# Fitting a minibinder to signal peptidase I

The target is signal peptidase I from *Brevefilum fermentans*, possibly a single domain of it. The surface in question lies near the start of the chain, where a helix runs between two loops beside a β-strand. It offers a binder hydrophobic side chains, charged groups and stretches of backbone.

Target sequence: MNIVITEKNLSCDTQAFSAIAIDLLDAGRTLRFTAKGGSMDPLIRDGDTLFLAPADPSRIKFGDVVFFVNGGGKPLIHRVIKTQKRGKDRWLLIRGDRANNVDGYFPPSEIFGRVIAVERVGQQIRADQPVYKFLGRLAAWRSRVFSASPRLFSLIYQLIKRIPSFKHYLS

Starting binder, 82 residues: MKKYADEFLAKLKSKGGIRKAELIDEDDDNWIYLLYFASSKDKKKKTRIYLVIDKDSGTGRLYISSDDGKSKFEIEILDVYR

Every structure and outcome here is a computational prediction, untested by experiment. Each design applies one or more swaps to the running best, which begins as the starting binder. Residues belong to the binder unless identified as the target's.

## The binder's sheet and loops

The first design makes the loop swap L78->R. The starting binder has no reliable placement on the target, so the leucine's partners are unknown. The prediction is unfavorable. The variant cannot be placed reliably either, leaving no contacts to explain the result, and L78 stays.

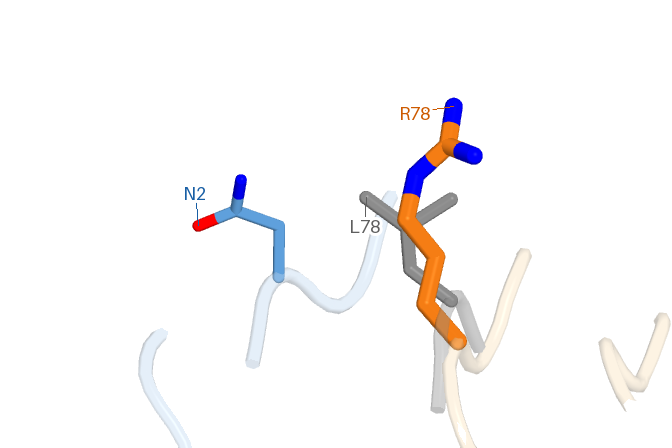
L78->R near target N2, with the old binder overlaid on the new pose, the old side chain gray, the new one orange and the target residue blue. Each close-up shows one of several predicted models, with close polar atoms joined by dashes; some don't hold up in repeat predictions, and the text doesn't count them.

Next comes L62->V in strand 4, again with no known partners for the leucine. Judged against the running best, the predicted hold is far firmer. V62 rests against target I20 in the helix. Valine is shorter than leucine and well suited to strands, so it may let the binder's sheet sit closer to that helix. This becomes the running best.

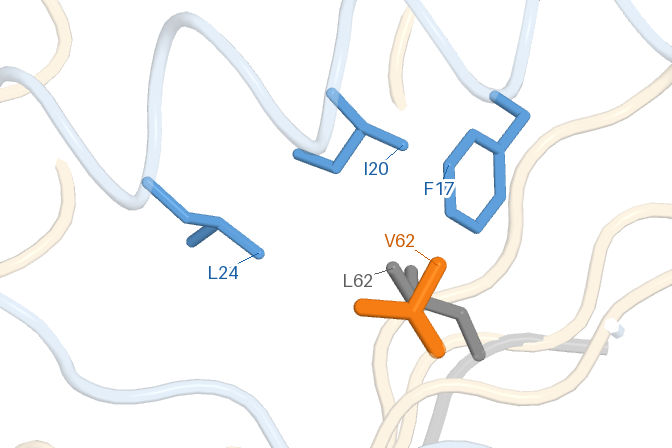
L62->V with target F17, I20 and L24.

K43->I changes a loop residue with no steady partner, while F73->I changes a strand 5 residue touching target I3, D13 and F17. From what the model says, the pair likely diminishes binding. I43 meets target Q15 and A16, and I73 meets target I5 and F17, but I18 and L35 lose contacts with the target helix. That rearrangement may cost more than it gains. Neither swap is kept.

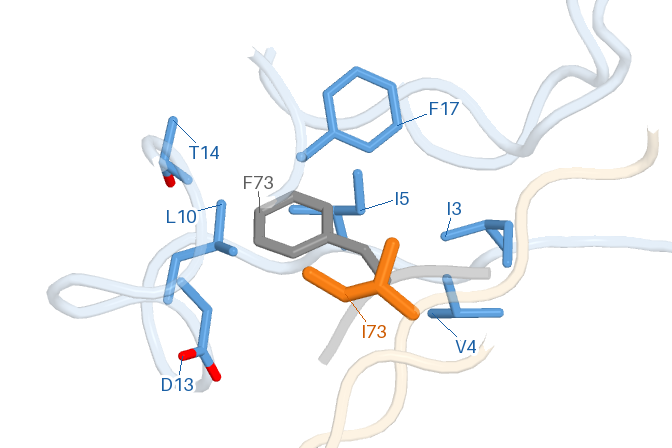
F73->I with target I3, I5, D13 and F17.

K43->I now accompanies G17->R, in a loop where the glycine backbone hydrogen-bonds to target D23. Predicted recognition of the target is better. The binder shifts, and R17 lies against target A19 and forms a salt bridge with target D23, while I43 only grazes the surface. L12 gains target L24, K11 reaches target A27, and K15 bridges to target D26. Charge pairing along the helix is a plausible reason, although neither swap is tested alone. Both are carried forward.

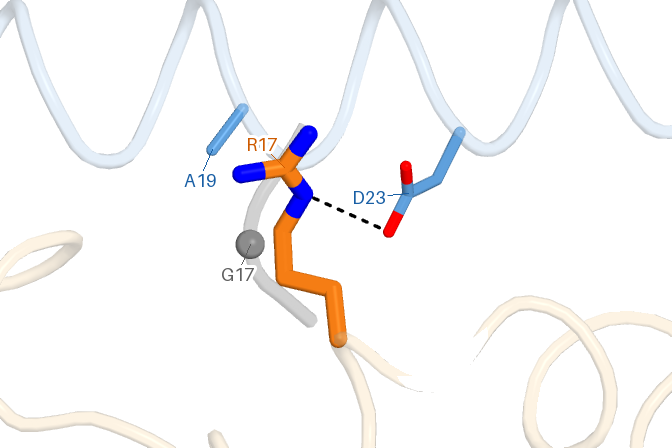
G17->R with target A19 and D23.

## Around the target helix and its flanking segments

K15->G removes the helix 1 side chain that bridges to target D26. It comes with F73->I, at a position that now has no steady partner. The computed effect on binding is unfavorable. G15 makes no lasting contact, I73 reaches target M1, I3 and D13, and K44 and T47 lose interactions with target D13. Those losses may contribute, but the swaps cannot be separated. Both are dropped.

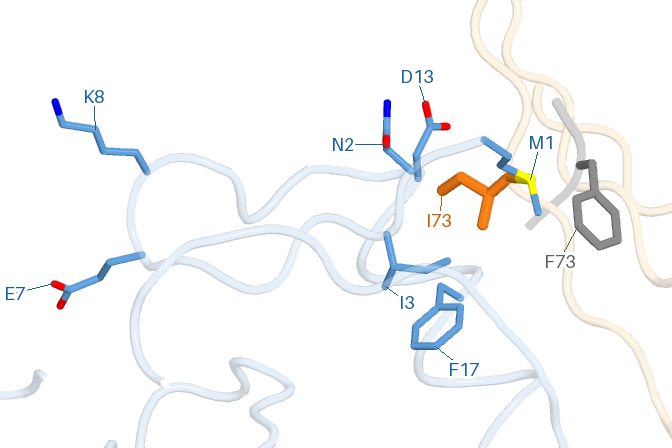
F73->I with target M1, I3, D13 and F17.

F37->A trims a strand 2 ring resting on target A19, and K72->A trims a strand 5 lysine brushing target N9 and S11. The modelled hold is about as firm as the running best's. A37 loses contact, while A72 touches target I5 and makes backbone hydrogen bonds with target E7 and N9. The salt bridges of K15 and R17 disappear. Gains and losses may cancel, and the running best stands.

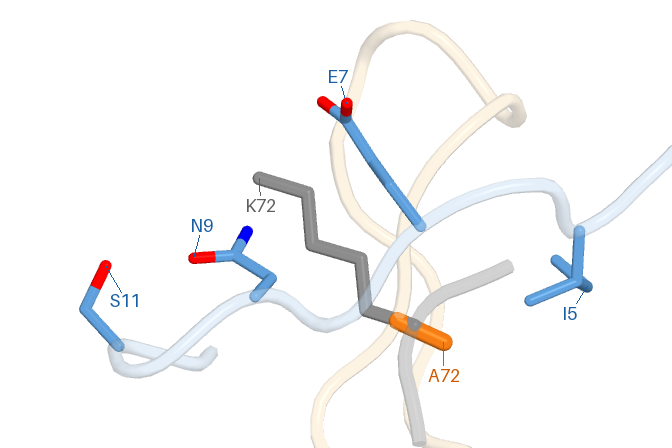
K72->A with target I5, E7, N9 and S11.

Another design combines F73->I with L78->F. F73 has no steady partner, whereas L78 lies against target T30, R32 and F51 and pairs its backbone with target T30. The model suggests greatly diminished binding. I73 touches target F17 and F78 keeps the leucine's partners, but neighboring D79 loses its hydrogen bonds to target T30. The larger ring may distort this loop, though I73 could share the blame. Neither is retained.

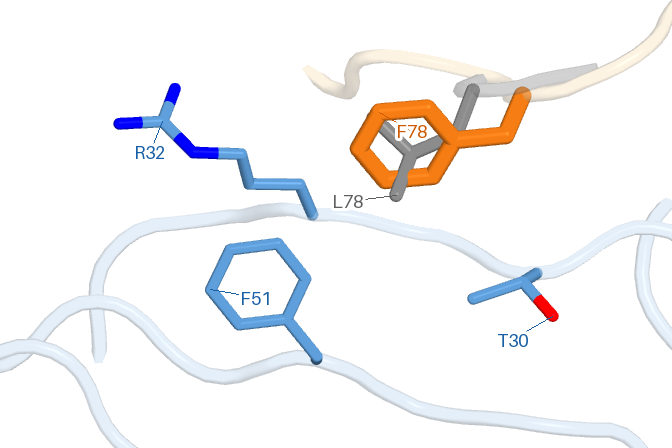
L78->F with target T30, R32 and F51.

K15->G, again removing the partner of target D26, is paired with T47->V in strand 3, where threonine hydrogen-bonds to target D13. Predicted recognition is essentially intact. G15 skims target D23, and V47, lacking a hydroxyl, nestles against target C12 and D13. New packing may offset the lost polar bonds. With no clear gain, the running best is unchanged.

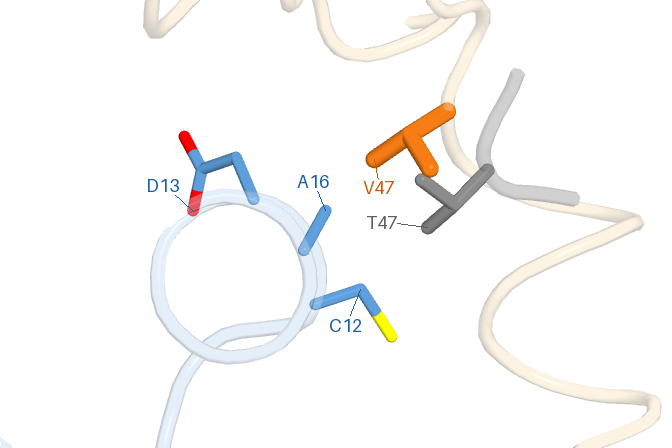
T47->V with target C12, D13 and A16.

L12->K puts a charge on helix 1 where leucine touches target D23 and L24. The prediction is strongly unfavorable. K12 finds no steady partner, the binder shifts, and K15 parts from target D26. Despite the nearby acid, this position probably needs a hydrophobic side chain against target L24. L12 stays.

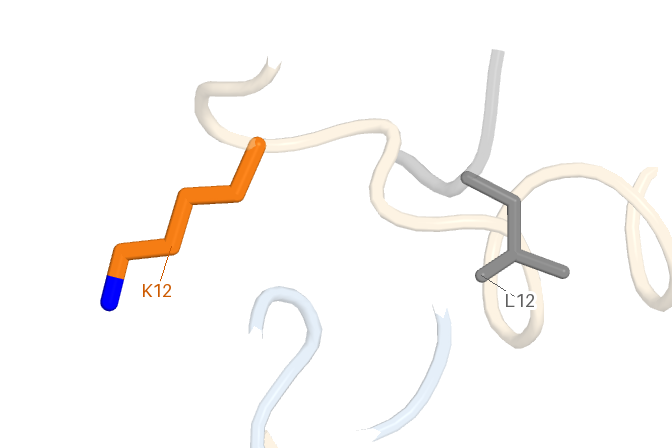
L12->K, with the old binder overlaid on the new pose and no target residue close enough to draw.

K15->A shortens the lysine facing target D26, while Y50->F removes a hydroxyl from a strand 3 residue with no regular contact. Against the running best, the computed hold is looser. A15 only brushes target D23, F50 touches target I3, and K11 leaves target A27. Since glycine at position 15 is tolerated alongside V47, the missing salt bridge is at most a partial explanation. The pair is set aside.

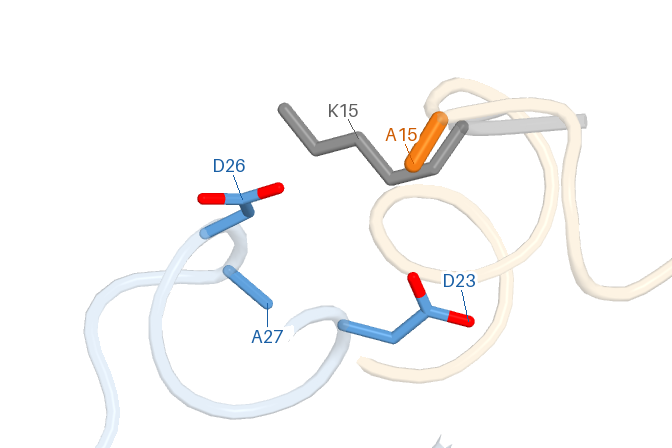
K15->A with target D23, D26 and A27.

## Strand 5, the tail and their neighbors

E74->D shortens a strand 5 side chain lying against target F17. According to the model, this likely diminishes binding. D74 makes only glancing contact with target R32 and F33, and D79 loses a hydrogen bond to target T30. The charge is unchanged, so glutamate's reach or its greater tolerance of strand geometry may be what matters. E74 remains.

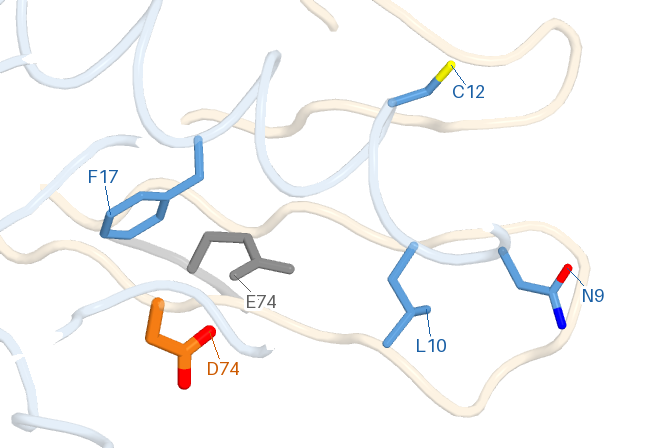
E74->D with target N9, L10, C12 and F17.

S71->W enlarges a strand 5 residue with no steady partner, and D79->W replaces a tail residue hydrogen-bonded to target R29 and T30. Predicted recognition is about the same. W71 covers target L10 and D13, while W79 leans on target R29 without the aspartate's hydrogen bonds. Added contact area may compensate for those bonds. Neither swap is adopted.

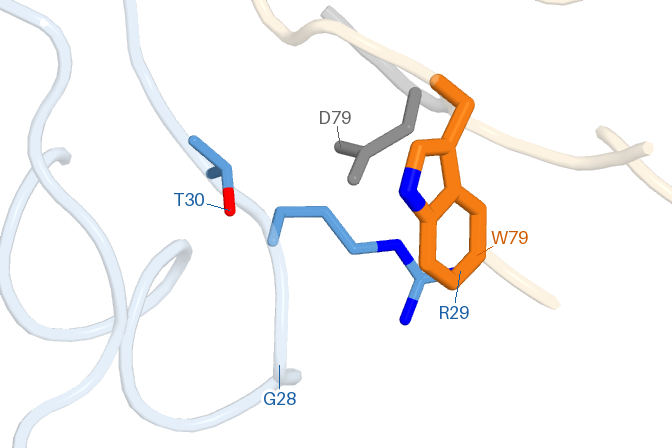
D79->W with target G28, R29 and T30.

E74->Y changes the glutamate beside target F17, and V80->P changes a tail residue whose backbone hydrogen-bonds to target R29. The modelled effect is unfavorable. Y74 touches target E7 instead, and P80 has no lasting contact. Both replacements of E74 give up packing on target F17, which may matter, but proline's constraint on the backbone could also contribute here. The running best stands.

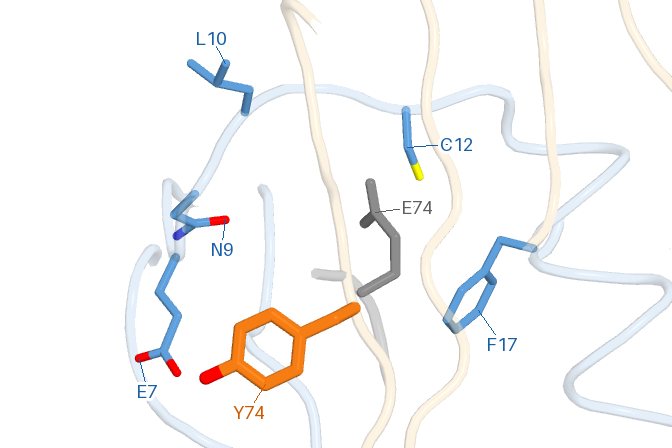
E74->Y with target E7, C12 and F17.

F8->W enlarges the helix 1 ring that sits against target L24 and R29. The expected hold is looser than the running best's. W8 keeps both partners, but K15 loses its bridge to target D26 and R17 leaves target A19. Although contacts form elsewhere, the extra bulk may nudge this part of the binder out of position. F8 is kept.

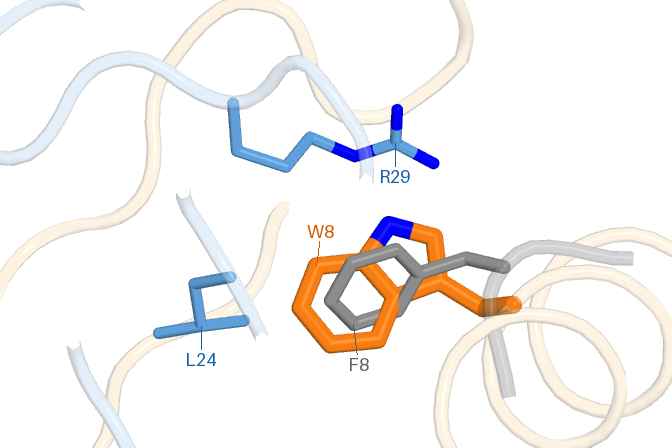
F8->W with target L24 and R29.

I77->V trims a strand 5 residue touching target L24 and R29. With it, R82->A removes a terminal arginine that lies against target R29 and hydrogen-bonds to the backbone of target G28. Predicted recognition is better. V77 keeps the same partners, A82 hardly reaches target R29, and D79 loses its bonds to target T30. Elsewhere, S66 and S71 gain hydrogen bonds to the backbone of target D13 and S11, respectively, and F73 meets target C12. Less bulk or less positive charge near target R29 may let the sheet settle, but neither swap can take sole credit. Both join the running best.

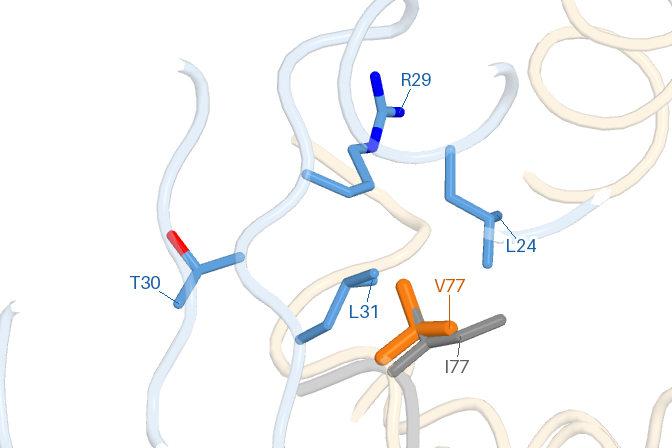
I77->V with target L24, R29, T30 and L31.

D42->S alters a loop residue whose backbone pairs with target A16. S66->N alters a strand 4 residue that touches target C12 and bonds to the backbone of target D13. The model indicates that binding is likely diminished. S42 touches target Q15, N66 only skims target D13, and S71 loses its bond to target S11. Disruption of these hydrogen bonds may explain the result. Neither swap is kept.

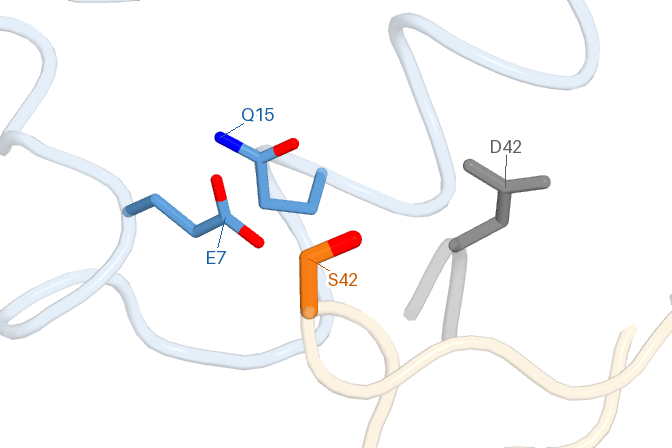
D42->S with target E7 and Q15, the old binder overlaid on the new pose.

## The whole interface

The best design overall carries G17->R, K43->I, L62->V, I77->V and R82->A. Its predicted binding is far better than the starting binder's, and its interface is modelled with confidence.

Final sequence: MKKYADEFLAKLKSKGRIRKAELIDEDDDNWIYLLYFASSKDIKKKTRIYLVIDKDSGTGRVYISSDDGKSKFEIEVLDVYA

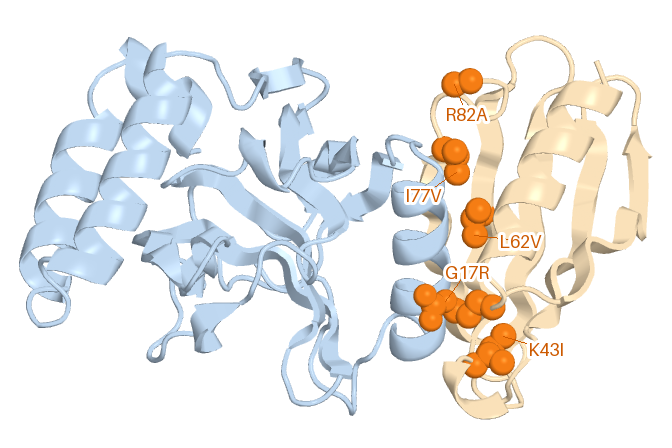
The final complex, with the target pale blue, the binder pale orange and side chains that differ from the start as orange spheres.

The predictions favor closely fitted hydrophobic side chains along the target helix. V62, the clearest single gain, meets target I20. F8, L12 and V77 gather around target L24, while I64, F73 and I75 cover target F17.

Around this core, the favored design places positive R17 against target D23 and negative E76 against target R32. The backbones of E76 and L78 pair with target R32 and T30, and the short polar residues D42, T47, S66 and S71 hydrogen-bond to the start of the target helix and the loop before it. Several of these positions are never varied, so their preferences are inferred from contacts alone.

The predictions argue against lysine at binder position 12, extra bulk at 8 or 62, and shortening E74. Replacing F73 with isoleucine or L78 with phenylalanine also looks unhelpful, though the evidence comes only from paired swaps. Overall, they favor a hydrophobic center that fits without crowding, bordered by complementary charges and hydrogen bonds to the target's backbone.